Q: The target is the Streptomyces transcriptional regulator WhiB: MTAALHDLMTRTEGLSCRTDPEPFFSPNATDRQYAARQCHACPLLLACQHHALATGEQHGVWGGVDFEARAMGCGTERGYQIHIRRKESICPRCQSAHDEAVEANRRQLLAEAHRAGGTTRGYWMHRRLGEEACVKCKRAQARKSKERRERAHAGVVVLPSSDPLNGPQGPVQRLPLAA

The starting design is a 94-residue minibinder: SKEKELEKLQKELEIVIENLEDILEDARDPFHDTKIDQQILRDAFLNPDSDLSDEEKEAVLRSIFDKYDLPEDDFEGYVRFLKEFKEKEEKILS

Here is the predicted structure of the unmutated complex.
Amino acid sequence: MTAALHDLMTRTEGLSCRTDPEPFFSPNATDRQYAARQCHACPLLLACQHHALATGEQHGVWGGVDFEARAMGCGTERGYQIHIRRKESICPRCQSAHDEAVEANRRQLLAEAHRAGGTTRGYWMHRRLGEEACVKCKRAQARKSKERRERAHAGVVVLPSSDPLNGPQGPVQRLPLAA
Amino acid sequence: SKEKELEKLQKELEIVIENLEDILEDARDPFHDTKIDQQILRDAFLNPDSDLSDEEKEAVLRSIFDKYDLPEDDFEGYVRFLKEFKEKEEKILS
Repeated sequence: MTAALHDLMTRTEGLSCRTDPEPFFSPNATDRQYAARQCHACPLLLACQHHALATGEQHGVWGGVDFEARAMGCGTERGYQIHIRRKESICPRCQSAHDEAVEANRRQLLAEAHRAGGTTRGYWMHRRLGEEACVKCKRAQARKSKERRERAHAGVVVLPSSDPLNGPQGPVQRLPLAA
Repeated sequence: SKEKELEKLQKELEIVIENLEDILEDARDPFHDTKIDQQILRDAFLNPDSDLSDEEKEAVLRSIFDKYDLPEDDFEGYVRFLKEFKEKEEKILS
């Protein structure tokens, strides 16, 4: 609790959270709903709510908001998306759930790539999972990289060549395109 | 002939940016909006009305490379290409 909010609460008469504090931190959701309704008439409603959001409160009722119930939604991909939508700090449990979902999606894409006999997308998923790409995915990426180099070379004005062996595979290959 | 040199140089830039767009398509995760990212690249590098500084253009490139976890050596190569492109462009216009 900031010194500013504490000072305001000390100077304000009739705060339900000071005269009857138990429902505000109750493990019982019905009690917390009762407490939250009491906050709607509070002159400090927004100050209290902003304080709790700014400090990352995970317990009790603050400014009409049940932060205990919000925290119970944490540790999920849905909770991660809610943090993003509200433009607030992402809690460690939600970050972890998101990271696990990302890894699971990458594993699914790898399985699809392997059923297709190896793909460039599979190559990138192997890389993002920190693992050596399989032979089939490496081959697919190598073919695509060659096609990209050939397209880049064909789009550059080719200097006249005095040697037939100096075809379009020349210096254009130095463009640093991803493999 | 200066106009033709500039056209050739611009075509090289277009090829490089289009290749990066193609790489993004192959490297995307389901949570990427790759069409938006490709448009950001086109707006930054291929739109003649762009007012982005060289530093802002490099920041766009950095953001895309970080988002798609593309190799750092490739990023350095793109930055080098852009600096060479600018030098060539200035030489033609001088």

Where do they meet?

A: The binder's first helix lies against target Lys144, Arg148 and Ala152. The loop after it reaches target Val102, Arg106 and Arg128, while a second loop, around binder Leu70 and Pro71, covers target Trp124. The site mixes positive charge with hydrophobic patches. All structures and binding effects here come from computer models, not measurements.

Q: What does the first trial, the binder loop mutation D51K, do?

A: Predicted affinity stays about the same. Neither Asp51 nor the lysine makes lasting contact with the target, which probably explains why reversing the charge matters so little. The starting sequence remains the working design, the one each new mutation builds on.

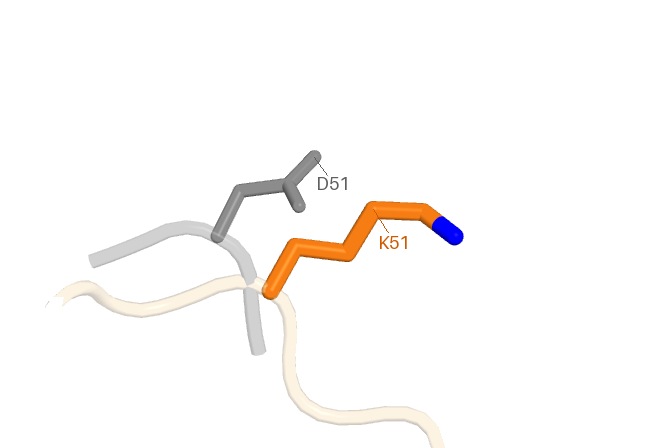
D51K, with the old side chain gray and the new one orange; target residues, blue in the close-ups, are too distant to appear here. Only one of the repeated predictions is pictured each time, with dashes for its possible hydrogen bonds; a bond that most other predictions lack is treated as absent in the text.

Q: And D69T, in the loop after helix 3?

A: There is no real change in predicted affinity. Binder Asp69 only grazes target Trp124, Arg127 and Arg128. With threonine, a backbone hydrogen bond to Arg127 appears but brings no evident benefit, so aspartate stays.

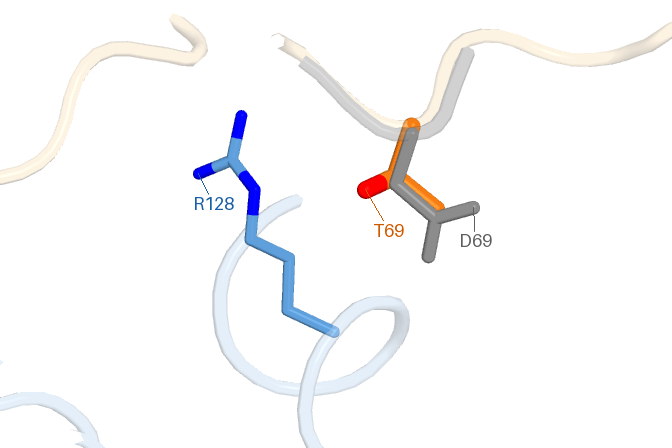
D69T beside target Arg128.

Q: What about H32N, in the loop after helix 1?

A: Predicted affinity increases. Binder His32 hardly reaches target Arg128, whereas asparagine hydrogen-bonds to it, its amide oxygen being a natural acceptor for arginine. Arg128 also gains a backbone hydrogen bond with binder Lys67, plus packing and a salt bridge with binder Asp69. The benefit may come from both loops gathering around this arginine. H32N enters the working design.

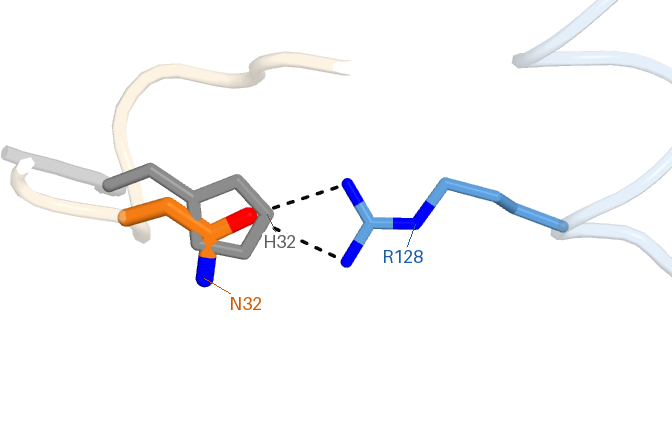
H32N with target Arg128.

Q: How do F31Y and N32D fare together in that loop?

A: They increase predicted affinity. Binder Tyr31 rests against target His98, Ala101, Val102 and Asn105, just as phenylalanine does. Binder Asp32 turns the hydrogen bond with target Arg128 into a salt bridge, adding a complementary charge with little change in shape. Nearby, binder Asp29 gains packing against target Arg106. The salt bridge is a plausible cause, but neither mutation is tested alone. Both are carried forward.

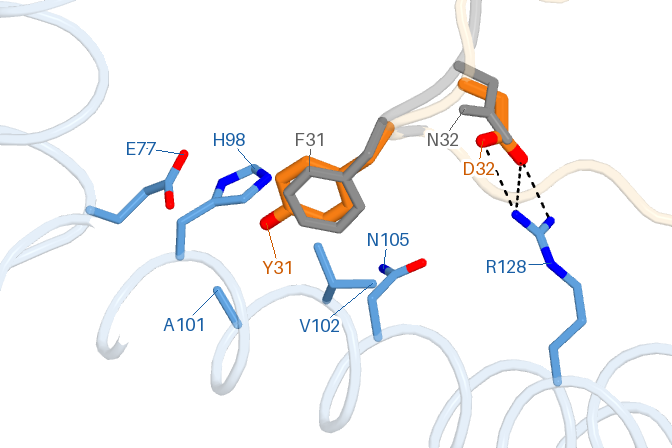
F31Y and N32D among target Glu77, His98, Ala101, Val102, Asn105 and Arg128.

Q: What happens with D73E, in helix 4?

A: Predicted affinity is essentially unchanged. Binder Asp73 has no stable partner on the target, and the longer glutamate only brushes target Ser162 and Pro168. Binder Asn19 and Asp74 pick up hydrogen bonds to that target loop, without apparent benefit. The mutation is dropped.

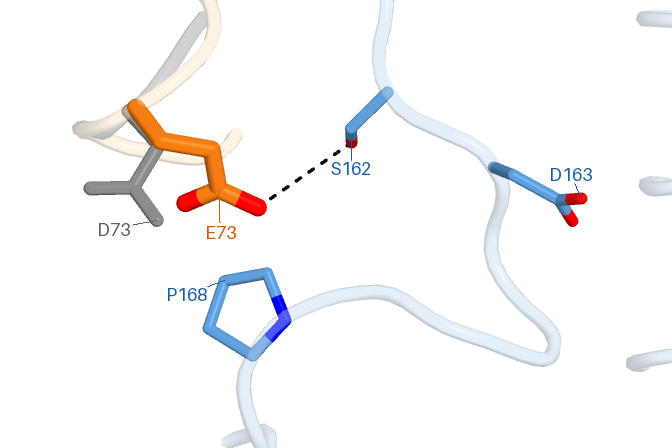
D73E near target Ser162, Asp163 and Pro168.

Q: And E12P in helix 1, paired with D74A in helix 4?

A: The pair leaves predicted affinity about level. Binder Pro12 keeps the glutamate's contact with target Val157, while Ala74 trades a faint contact with target Ser162 for packing against target Leu165. Proline usually strains a helix, so opposing effects could be hidden here. Neither is kept.

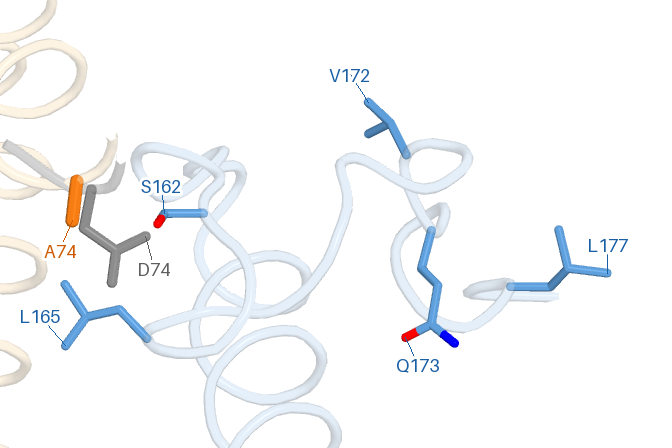
D74A with target Ser162, Leu165, Val172, Gln173 and Leu177.

Q: What does G77K do in helix 4?

A: Predicted affinity hardly moves. Binder Gly77 scarcely meets target Pro160, whereas lysine lies against it and hydrogen-bonds to target Ser162. If this target loop is flexible, extra contacts with it may be worth little. Glycine stays.

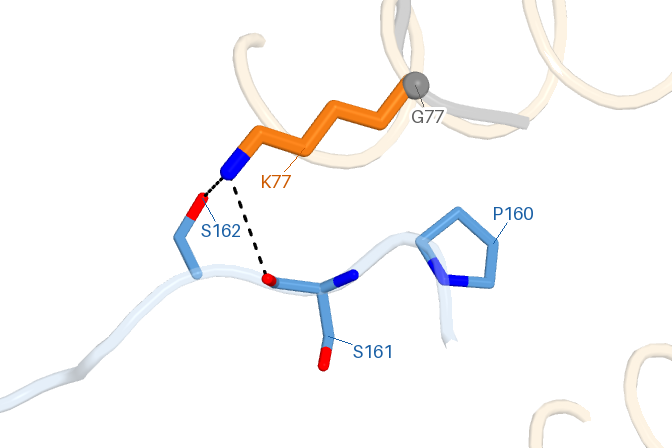
G77K alongside target Pro160, Ser161 and Ser162.

Q: How about Y31V in the first loop, with K67Q in helix 3?

A: Predicted affinity decreases. Binder Val31 retains contact with target Asn105 but loses His98, Ala101 and Val102, a surface the small branched side chain probably cannot span. Binder Gln67 preserves the backbone hydrogen bond to target Arg128, yet binder Asp29 and Asp32 lose their salt bridges to it. Either mutation could contribute, and both are discarded.

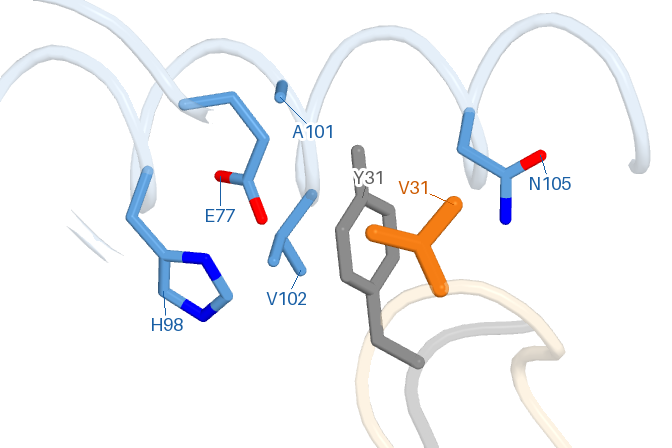
Y31V amid target Glu77, His98, Ala101, Val102 and Asn105.

Q: And K67H on its own?

A: This trial also decreases predicted affinity. Histidine keeps the backbone hydrogen bond to target Arg128, so the direct contact does not explain it. Elsewhere, despite some new polar contacts, binder Asp29 loses its salt bridge to Arg128, and binder Pro30 and Tyr31 lose packing against target Asn105 and His98, respectively. Lys67 may help seat that loop indirectly, and it is retained.

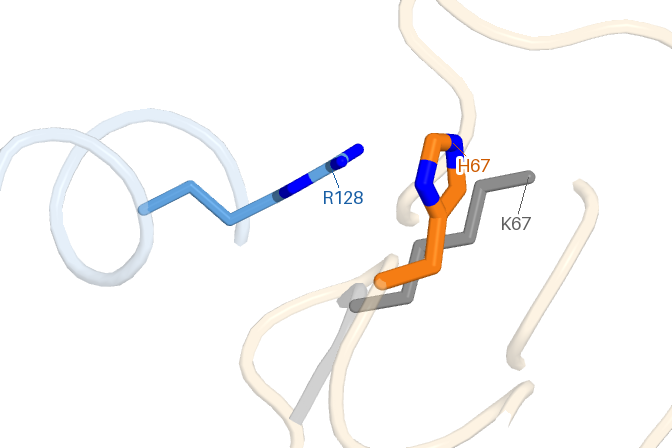
K67H next to target Arg128.

Q: What comes of D26F, in helix 1?

A: Predicted affinity is much the same. Binder Asp26 forms salt bridges with target Lys144 and Arg148. Phenylalanine instead leans on target Thr120 and Lys144, and the binder shifts position. New packing may offset the lost charge pairing. The working design keeps aspartate.

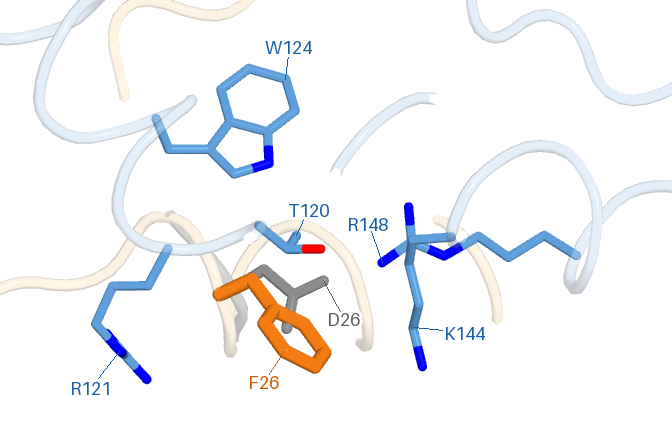
D26F with target Thr120, Arg121, Trp124, Lys144 and Arg148.

Q: What about R28Q in the first loop, together with Y68D in helix 3?

A: Predicted affinity decreases sharply. In the working design, binder Arg28 makes a backbone hydrogen bond with target Arg121 despite their like charges, and binder Tyr68 sits against target Arg128. The mutant cannot be placed reliably on the target, so its contacts are unknown. Swapping an aromatic ring for a short, charged side chain might disrupt packing or destabilize helix 3, but R28Q could also be responsible. Neither is adopted.

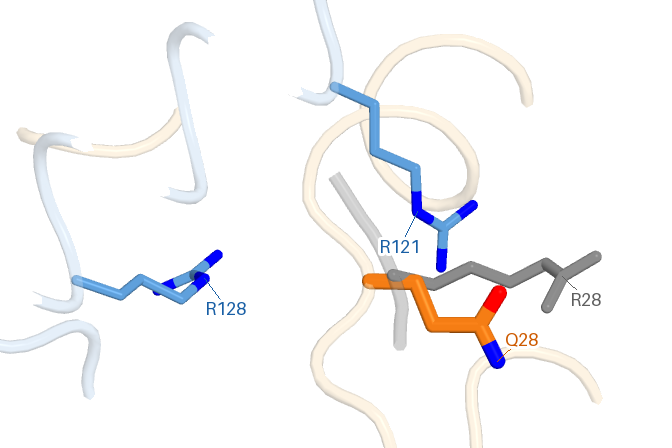
R28Q near target Arg121 and Arg128.

Q: How does I15F, in helix 1, turn out?

A: It makes no appreciable difference to predicted affinity. Binder Ile15 already touches target Ala152 and Val157, and phenylalanine extends that to Arg151 and Leu159. The smaller hydrophobic side chain appears sufficient, and it stays.

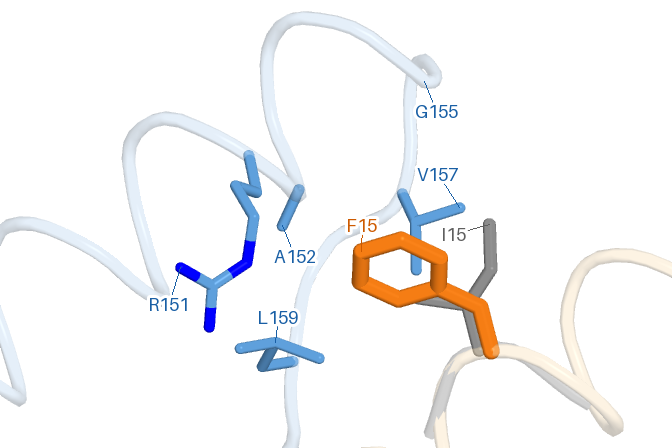
I15F among target Arg151, Ala152, Gly155, Val157 and Leu159.

Q: And E25R, further along that helix?

A: Predicted affinity holds roughly steady. Binder Glu25 has a backbone hydrogen bond with target Arg121, which the new arginine only skims. Binder Arg28 loses its bond there too, while binder Asp22 gains packing against target Arg148. Those backbone bonds seem dispensable or easily compensated. Glutamate remains.

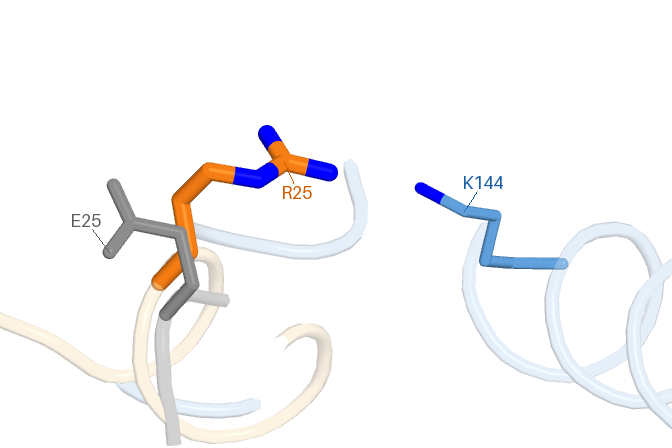
E25R with target Lys144.

Q: What is the effect of E76Y, in helix 4?

A: Predicted affinity is about unchanged. Neither glutamate nor tyrosine engages the target consistently, so the ring presumably has nothing to add. The mutation is set aside.

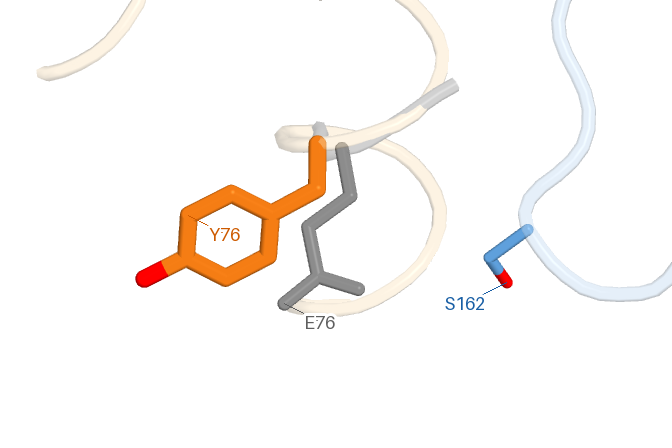
E76Y near target Ser162.

Q: What about D69K in the loop after helix 3, combined with G77F in helix 4?

A: Together they leave predicted affinity near where it is. Binder Lys69 loses the aspartate's salt bridge to target Arg128 but keeps the packing there and the backbone hydrogen bond to target Arg127. Binder Phe77 covers target Val158, Leu159 and Pro160, where glycine makes almost no contact. A loss and a gain may cancel, or both may be minor. Neither is carried forward.

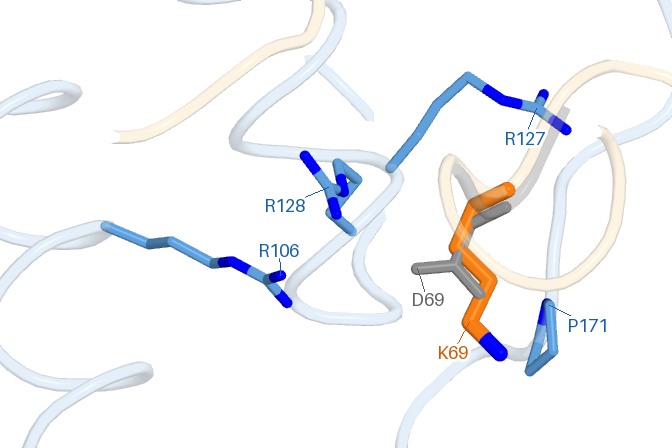
D69K with target Arg106, Arg127, Arg128 and Pro171.

Q: And D29E, in the first loop?

A: The result is a decrease in predicted affinity. Glutamate keeps the aspartate's salt bridges to target Arg106 and Arg128, and adds packing against target Met125 and Arg128. However, binder Tyr31 loses contact with target His98, Ala101 and Val102. The extra methylene probably displaces the loop, preserving the charge pairs at the ring's expense. Asp29 stays.

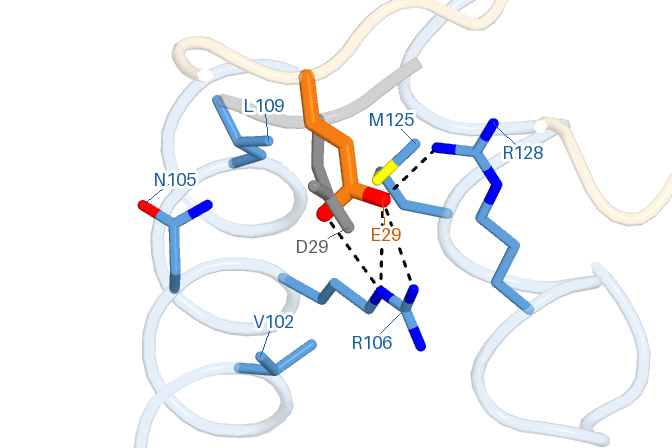
D29E among target Val102, Asn105, Arg106, Leu109, Met125 and Arg128.

Q: Which design is best overall?

A: It is the working design carrying F31Y and H32D, the latter reached by way of asparagine. Its predicted affinity shows a large increase over the start, and its interface is modelled with confidence.

Its sequence is: SKEKELEKLQKELEIVIENLEDILEDARDPYDDTKIDQQILRDAFLNPDSDLSDEEKEAVLRSIFDKYDLPEDDFEGYVRFLKEFKEKEEKILS

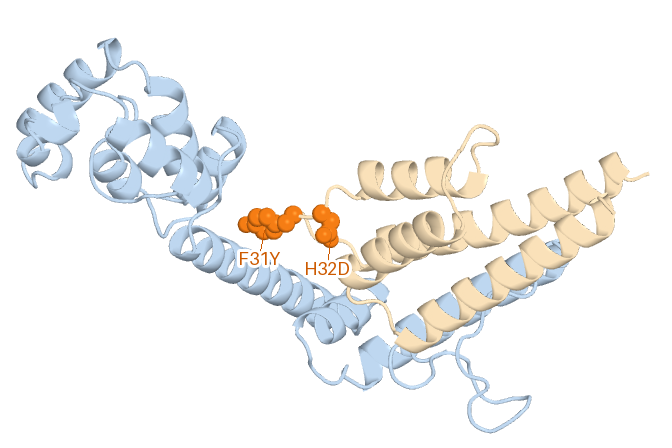
The final complex, with the target pale blue, the binder pale orange and the side chains changed by F31Y and H32D as orange spheres.

Q: So what does this target want from a binder?

A: The predictions favor an acidic loop fitted closely around target Arg128. That means a short aspartate at binder position 29, bridging target Arg106 and Arg128, and a small hydrogen-bond acceptor at 32, aspartate in the best design. An aromatic ring at binder position 31 appears to suit the target helix from His98 to Asn105. Binder Lys67 and Tyr68 also meet Arg128, while binder Ile23, Ala27, Leu70 and Pro71 give target Trp124 hydrophobic cover.

The predictions argue against lengthening binder Asp29 or putting histidine at 67. Shrinking Tyr31 and replacing Arg28 or Tyr68 look risky too, though that evidence comes from paired mutations. Not every salt bridge seems essential, since those of binder Asp26 and Asp69 can be lost in variants that add packing. Extra contacts with the target loop around Pro160 bring no clear predicted gain, so the priority is to preserve the charge pairing at target Arg128 together with the aromatic packing beside it.